A proline in a loop of the target, a Tyr recombinase domain-containing protein from Pseudomonadaceae, sits where helices 1 and 4 of a 94-residue minibinder come together. All structures and effects on binding described here are computed from models of the complex, not measured.

Target sequence: MMPDDLNRFLAEIRSRTTDAEYLVAWLVCRMGMTATAALKLNLDCVEIHENGHIVIKPARAWLSVPKSIERILLEVLSEIKPDWAETPPKERSLIKLFAKHIPAQPYFIDKAFQGKTRILRNSAIFSAMMRGNLDRVTLHHAMGVSMPHLVQLEKLLSADIHCRLDPEFIKKRNKHILGTADD

Starting binder sequence: LTLIEQYFQRYLDLGVELFTGVQNGDKKKIVKFMNFLSELEAQYPKSKDVFQDAKKKLQYLHDNLEKLSPEEQEEILDEVLNAVYDFFIAEFNS

In silico complex, binder last:
């Protein structure tokens, strides 16, 4: 799935999801989370910096988020624990971020993502590799993707580039992908 | 290459084989990686808990491969591989 296809998916899913459900889709499509990992987030994944901005730690690094995402985070946080900002991280680590807003999680995953969560996640990682020009260590910290997984994805990206230049490689890849594309 | 660097290169190579193998339903690649973890456990007994926990998760993946979604499979794989990566980083910094 190309980067522009991710933008179209997020725009389409926005019209059929609640704010909290859209936030999960955003985490999958932008942060490369699995849907199940996003749904397991506790309130300790969110902090207010001294300058008043909201930061999120979806994996191993604290990241800023767009204003629209910050608004949704604040709404969800206030509804599940109104005093979350004064609550110590240790207590917040016991409270699931999405427990109130998405109680029927398997149904939500099936309805929202339509079996595409792996493709969406891998597309998010590919997009970060290509558009962000980010190295493996940075991607590992920001998105939580393992180093061998990143090596696998880099090899697939490199093979696609070589395939465009070598006719015999194109023939071999097309035979392989036609079998894989039916999946 | 030092011993730890040789193990790290094997971790990357076998980790890619593990990921690809699981995507193709090849349980032999799970067993191969678990054998590698047992080798690390013997060589680095102070970190045995890391390797034992990783093997338990891989055993679960092996036994439930057909009923786990591709997303659930990859989540377990990344969790295991990240725990092993953290071991290597700690050893490099010691």
């Amino acid at each position: 799935m190309m980067p522009d296809d991710l933008n179209r998916f997020l725009a389409e899913i926005r019209s059929r999801t609640t704010d909290a459900e859209y936030l999960v889709a955003w985490l999958v499509c932008r942060m490369g989370m699995t849907a199940t990992a996003a749904l397991k987030l506790n309130l300790d994944c969110v902090e207010i910096h001294e300058n008043g901005h909201i930061v999120i730690k979806p994996a191993r690094a604290w990241l800023s988020v767009p204003k629209s995402i910050e608004r949704i985070l604040l709404e969800v946080l206030s509804e599940i624990k109104p005093d979350w900002a004064e609550t110590p991280p240790k207590e917040r680590s016991l409270i699931k971020l999405f427990a109130k807003h998405i109680p029927a999680q398997p149904y939500f995953i099936d309805k929202a993502f339509q079996g595409k969560t792996r493709i969406l996640r891998n597309s998010a990682i590919f997009s970060a590799m290509m558009r962000g020009n980010l190295d493996r260590v940075t991607l590992h910290h920001a998105m939580g993707v393992s180093m061998p997984h990143l090596v696998q994805l880099e090899k697939l990206l490199s093979a696609d580039i070589h395939c465009r230049l070598d006719p015999e490689f194109i023939k071999k890849r097309n035979k392989h992908i036609l079998g894989t594309a039916d999946d | 290459l030092t011993l730890i660097e040789q193990y790290f290169q094997r971790y990357l190579d076998l980790g890619v084989e593990l990921f690809t193998g699981v995507q193709n339903g090849d349980k032999k690649k799970i067993v191969k990686f678990m054998n590698f973890l047992s080798e690390l456990e013997a060589q680095y007994p102070k970190s045995k808990d890391v390797f034992q926990d990783a093997k338990k998760k891989l055993q679960y993946l092996h036994d439930n491969l057909e009923k786990l979604s591709p997303e659930e499979q990859e989540e377990i794989l990344d969790e295991v591989l990240n725990a092993v990566y953290d071991f290597f980083i700690a050893e490099f910094n010691s």

Each candidate introduces substitutions into the running best, initially the starting binder.

## Candidate 1: F19I

Binder Phe19, in helix 1, rests against target His149 and Gln152. F19I is predicted to strengthen binding and is carried forward. Ile19 keeps both neighbors and also reaches the loop proline, Pro148, while binder Asp78 loses its contacts with target Ser146. The smaller, branched side chain probably fits the loop more closely.

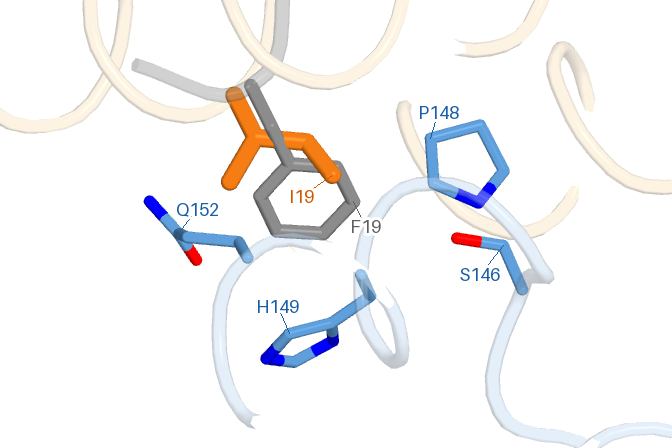
F19I beside target Pro148, His149 and Gln152, with the old side chain gray, the new one orange and target residues blue. Dashes in these pictures mark polar contacts in a single prediction; the text counts only contacts that most of the models share.

## Candidate 2: D78V

In helix 4, binder Asp78 forms a salt bridge with target Arg121. D78V is computed to be highly unfavorable, and no reliable binding arrangement emerges. Valine presumably leaves the arginine without a needed countercharge.

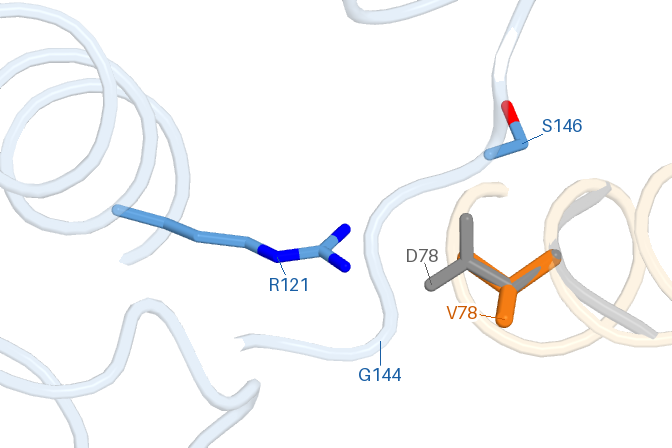
D78V laid onto the earlier pose, with target Arg121, Gly144 and Ser146.

## Candidate 3: L81I+Y85M

Binder Leu81 lies against target Ser146 and Pro148, and binder Tyr85 against target His140 and Met147. With L81I+Y85M, the modelled interaction gets much weaker and the binder cannot be placed with confidence. Either the shifted branching or the missing aromatic ring could spoil the packing.

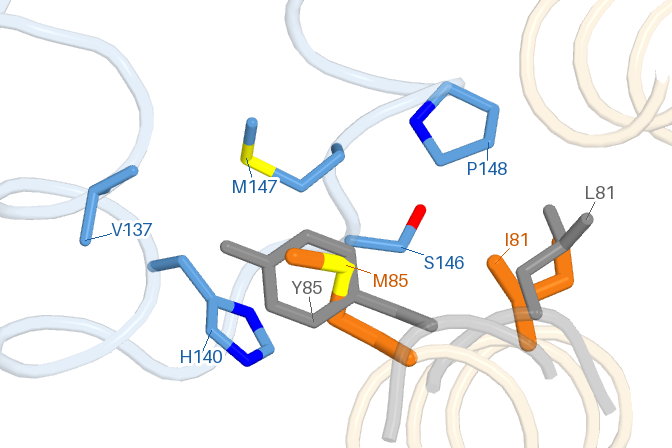
L81I+Y85M near target His140, Ser146, Met147 and Pro148.

## Candidate 4: E71Q

Binder Glu71 touches target Thr34 and hydrogen-bonds to Ala35 and Thr36 at the start of a target helix. E71Q leaves predicted binding essentially unchanged and is not retained. Gln71 hydrogen-bonds to target Thr36 and Thr117, suggesting that neutral polar contacts can stand in for those of glutamate.

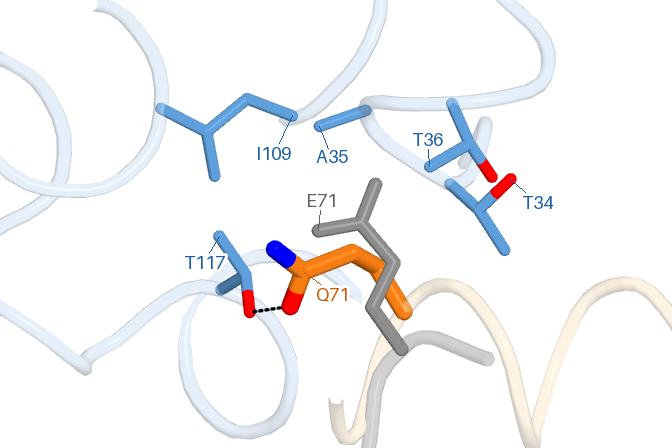
E71Q with target Thr34, Ala35, Thr36 and Thr117.

## Candidate 5: G15L

Binder Gly15, in helix 1, only grazes target Pro148. G15L is predicted to weaken binding greatly. Leu15 meets target Met147, but with the binder docked differently. The original arrangement probably has no room for a large side chain here.

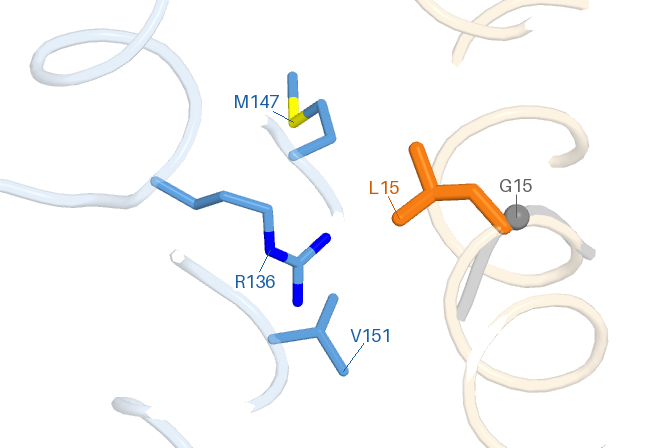
G15L with the old binder laid onto the new pose, near target Arg136, Met147 and Val151.

## Candidate 6: D86V

Binder Asp86, in helix 4, pairs with target Arg60. D86V is computed to be unfavorable. Val86 finds no consistent partner on the target, so the lost salt bridge is the likely cost.

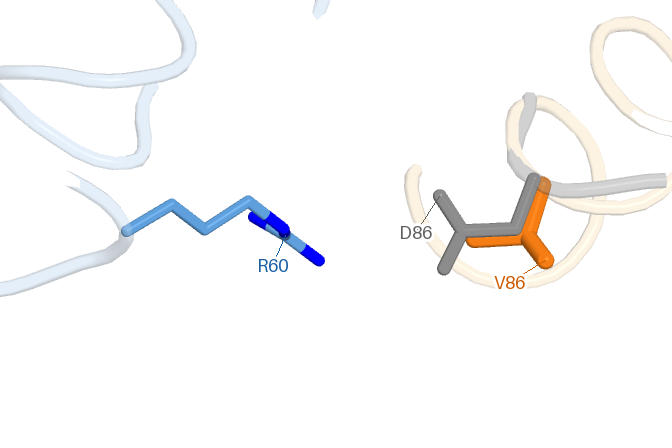
D86V beside target Arg60.

## Candidate 7: V16Y+D86R

Binder Val16 packs against target Pro148, Val151 and Gln152, while binder Asp86 holds the bridge to Arg60. The modelled interaction gets far weaker with V16Y+D86R, and the docking is uncertain. Tyrosine may crowd the proline patch and arginine may repel target Arg60, but their effects cannot be separated.

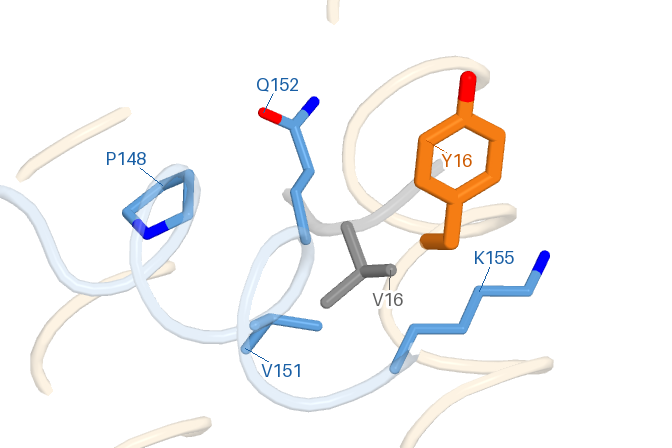
V16Y among target Pro148, Val151, Gln152 and Lys155.

## Candidate 8: E71D

Binder Glu71 accepts hydrogen bonds from the backbone of target Ala35 and Thr36. Shortening it through E71D is computed to be favorable, giving a new running best. Asp71 preserves those bonds and touches target Thr117, although binder Glu75 loses a salt bridge to target Lys40. Since the glutamate-sized glutamine makes little difference, the benefit plausibly comes from a shorter, less flexible side chain capping the target helix.

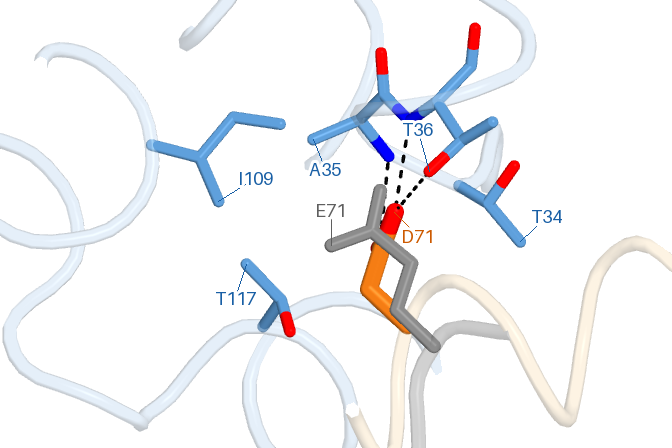
E71D with target Thr34, Ala35, Thr36 and Thr117.

## Candidate 9: Y11F

Binder Tyr11, in helix 1, leans on target Pro148. Y11F is computed to be roughly neutral, and tyrosine stays. Phe11 makes the same contact, which suggests that the hydroxyl contributes little.

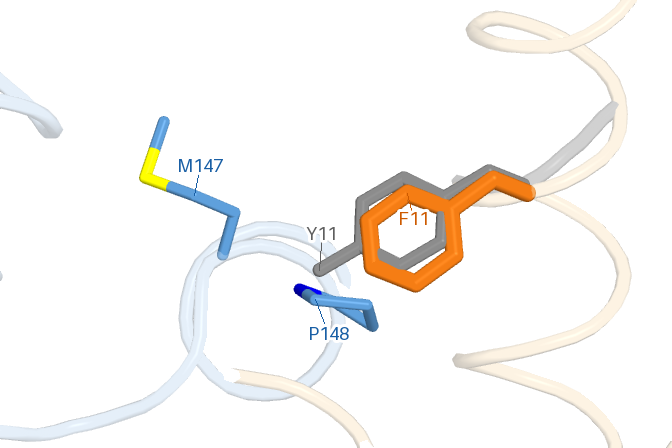
Y11F beside target Met147 and Pro148.

## Candidate 10: E75I+N82D

Binder Glu75 hydrogen-bonds to target Thr34 and lies over Thr36 and Ala37. Binder Asn82 touches target His140 and Ser146 and hydrogen-bonds to the backbone of Gly144. Together, E75I+N82D is predicted to weaken binding. Ile75 keeps the packing without the hydrogen bond, Asp82 makes only glancing contacts, and binder Glu79 loses a salt bridge to target Lys40. Aspartate's inability to donate a hydrogen bond may be responsible, though neither substitution is tested alone.

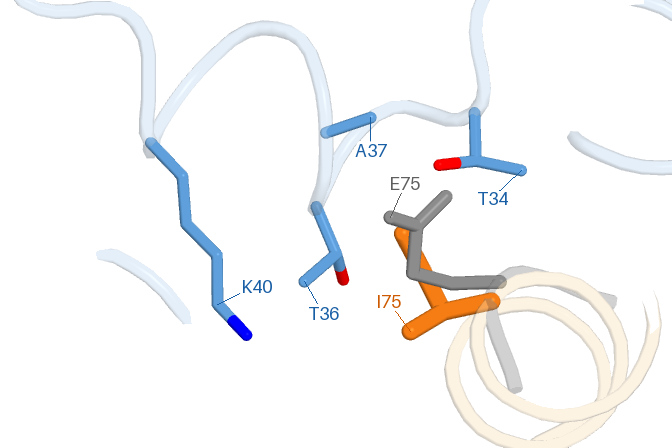
E75I over target Thr34, Thr36, Ala37 and Lys40.

## Candidate 11: T20K

Binder Thr20, in helix 1, hydrogen-bonds to target Gln152. With T20K, the modelled interaction stays about as strong, and the running best is unchanged. Lys20 just brushes Gln152, and binder Gln23 also loses its bond to that residue, so these hydrogen bonds appear dispensable.

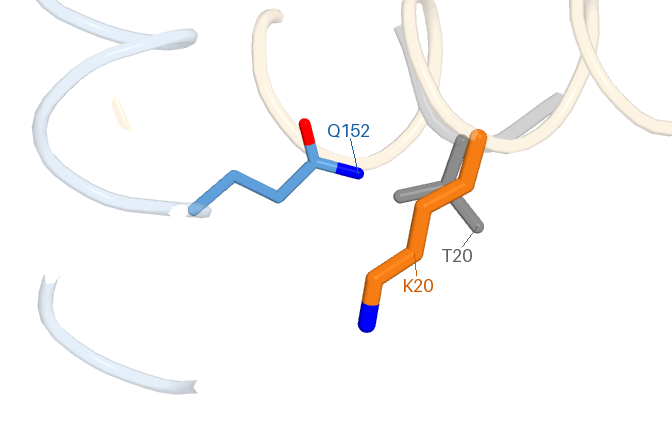
T20K beside target Gln152.

## Candidate 12: Q23E

Binder Gln23 touches target Arg118 and hydrogen-bonds to target Gln152. Q23E has no clear predicted effect and is not kept. Glu23 scarcely reaches either partner, perhaps because it lies too far toward the rim to exploit the arginine's charge.

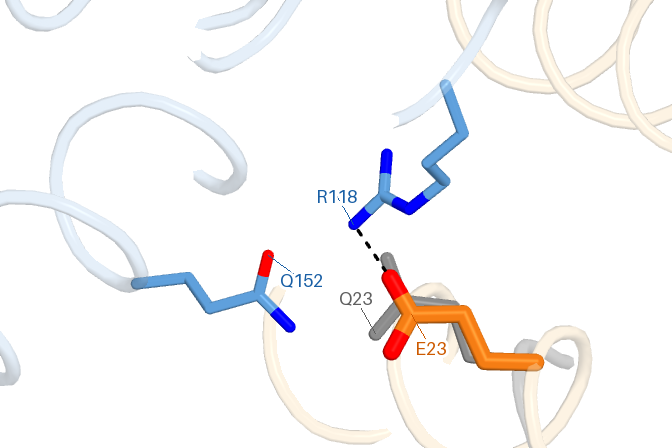
Q23E near target Arg118 and Gln152.

## Candidate 13: E74D+E75F

Binder Glu74 forms salt bridges with target Arg118 and Arg121, while binder Glu75 covers target Thr34, Thr36 and Ala37. The modelled interaction gets stronger with E74D+E75F, and both substitutions are carried forward. Asp74 pairs only with Arg118, which also gains a hydrogen bond to the backbone of binder Pro70. Phe75 extends the packing to target Lys40, whose salt bridge with binder Glu79 is lost. Broader nonpolar coverage, a better-held arginine, or both may explain the gain.

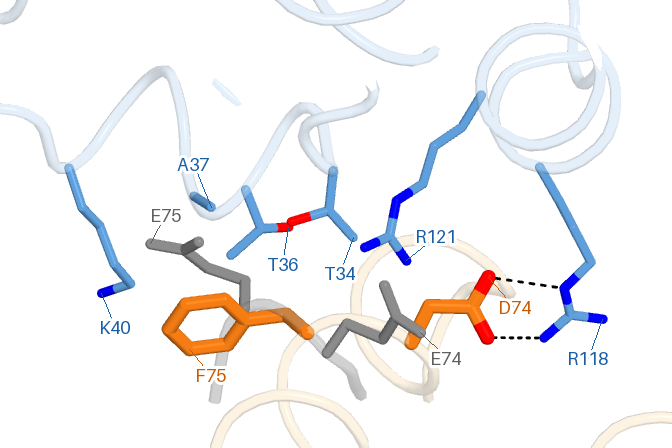
E74D+E75F with target Thr34, Thr36, Ala37, Lys40, Arg118 and Arg121.

## Candidate 14: Q23E

In the updated running best, binder Gln23 hydrogen-bonds to target Gln152. Here Q23E is again computed to be about neutral, and glutamine remains. Glu23 keeps the bond but gains no salt bridge, consistent with a tolerant edge position.

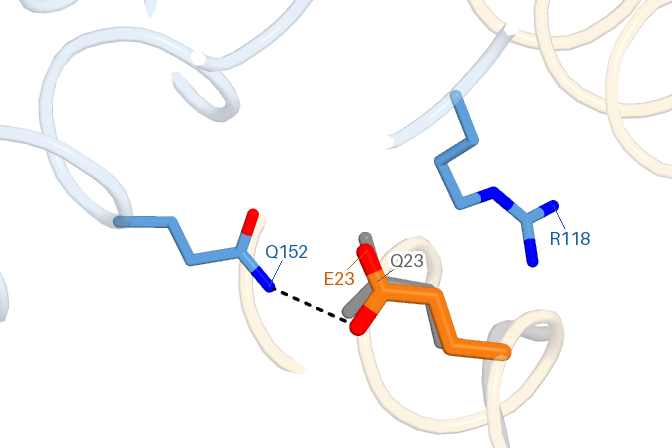
Q23E with target Arg118 and Gln152.

## Candidate 15: L12R+F75Y

Binder Leu12 sits against target Met147 and Pro148, and binder Phe75 covers the target patch between Thr34 and Lys40. L12R+F75Y is predicted to weaken binding sharply. Tyr75 keeps the same neighbors, whereas Arg12 gives up the packing and approaches target Arg136. Lost nonpolar contact and charge repulsion at binder position 12 seem the likelier cause, though a cost from the tyrosine is not excluded.

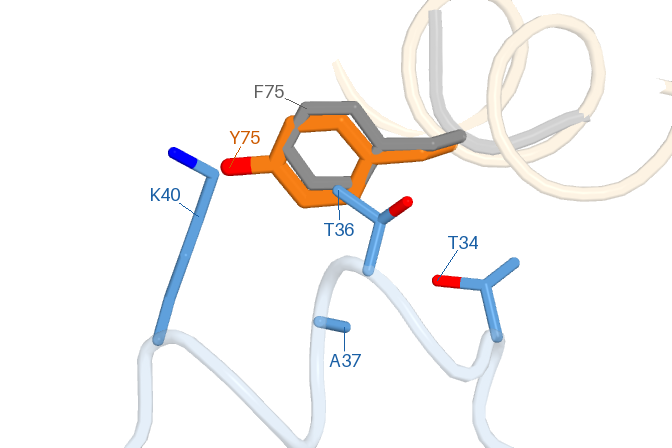
F75Y over target Thr34, Thr36, Ala37 and Lys40.

## Candidate 16: D74P+Y85V

Binder Asp74 pairs with target Arg118, and binder Tyr85 rests on target His140 and Met147. D74P+Y85V is computed to be strongly unfavorable, leaving no dependable model of the complex. Proline removes a charge and may distort helix 4, while valine offers far less packing surface than tyrosine; either could be responsible.

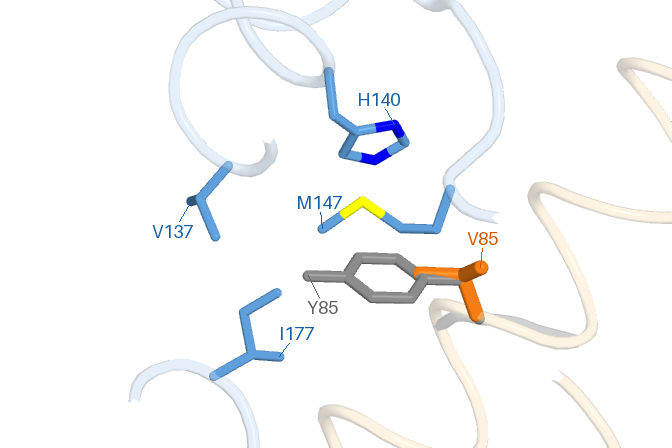
Y85V laid onto the earlier pose, near target Val137, His140 and Met147.

## Overall best and preferences of the site

The overall best is candidate 13, which carries F19I+E71D+E74D+E75F. Its interface is modelled with confidence, and it is predicted to bind much more strongly than the starting binder.

Final binder sequence: LTLIEQYFQRYLDLGVELITGVQNGDKKKIVKFMNFLSELEAQYPKSKDVFQDAKKKLQYLHDNLEKLSPDEQDFILDEVLNAVYDFFIAEFNS

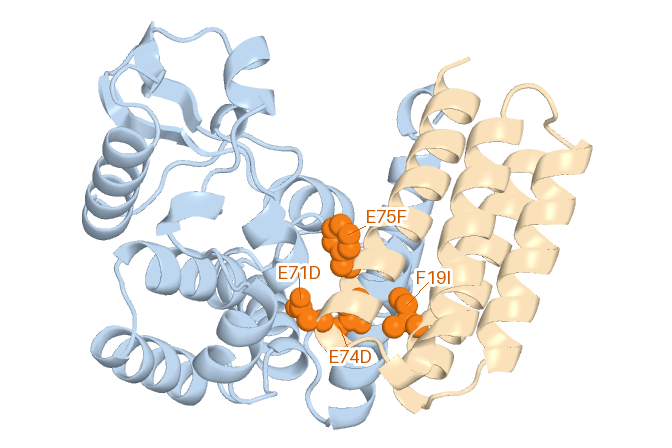
The final complex, with the target pale blue, the binder pale orange and side chains that differ from the start as orange spheres.

The predictions favor close nonpolar packing around target Pro148, supplied by binder Leu12, Val16, Ile19, Leu81 and an aromatic ring at position 11, with Gly15 leaving room. Along helix 4, they favor acidic binder residues at 74, 78 and 86, facing target Arg118, Arg121 and Arg60 respectively, and a short aspartate at 71 to cap the target helix. Binder Phe75, the hydrogen-bonding Asn82 and the aromatic Tyr85 complete this face, although the evidence for them, as for positions 12, 16, 74 and 81, comes only from paired substitutions. Binder positions 20 and 23 tolerate the polar replacements tried.

The predictions disfavor bulk at binder position 15 and loss of the acids at 78 or 86. Less directly, they argue against positive charge near target Arg136 or Arg60, proline within helix 4, and removal of the ring at binder position 85.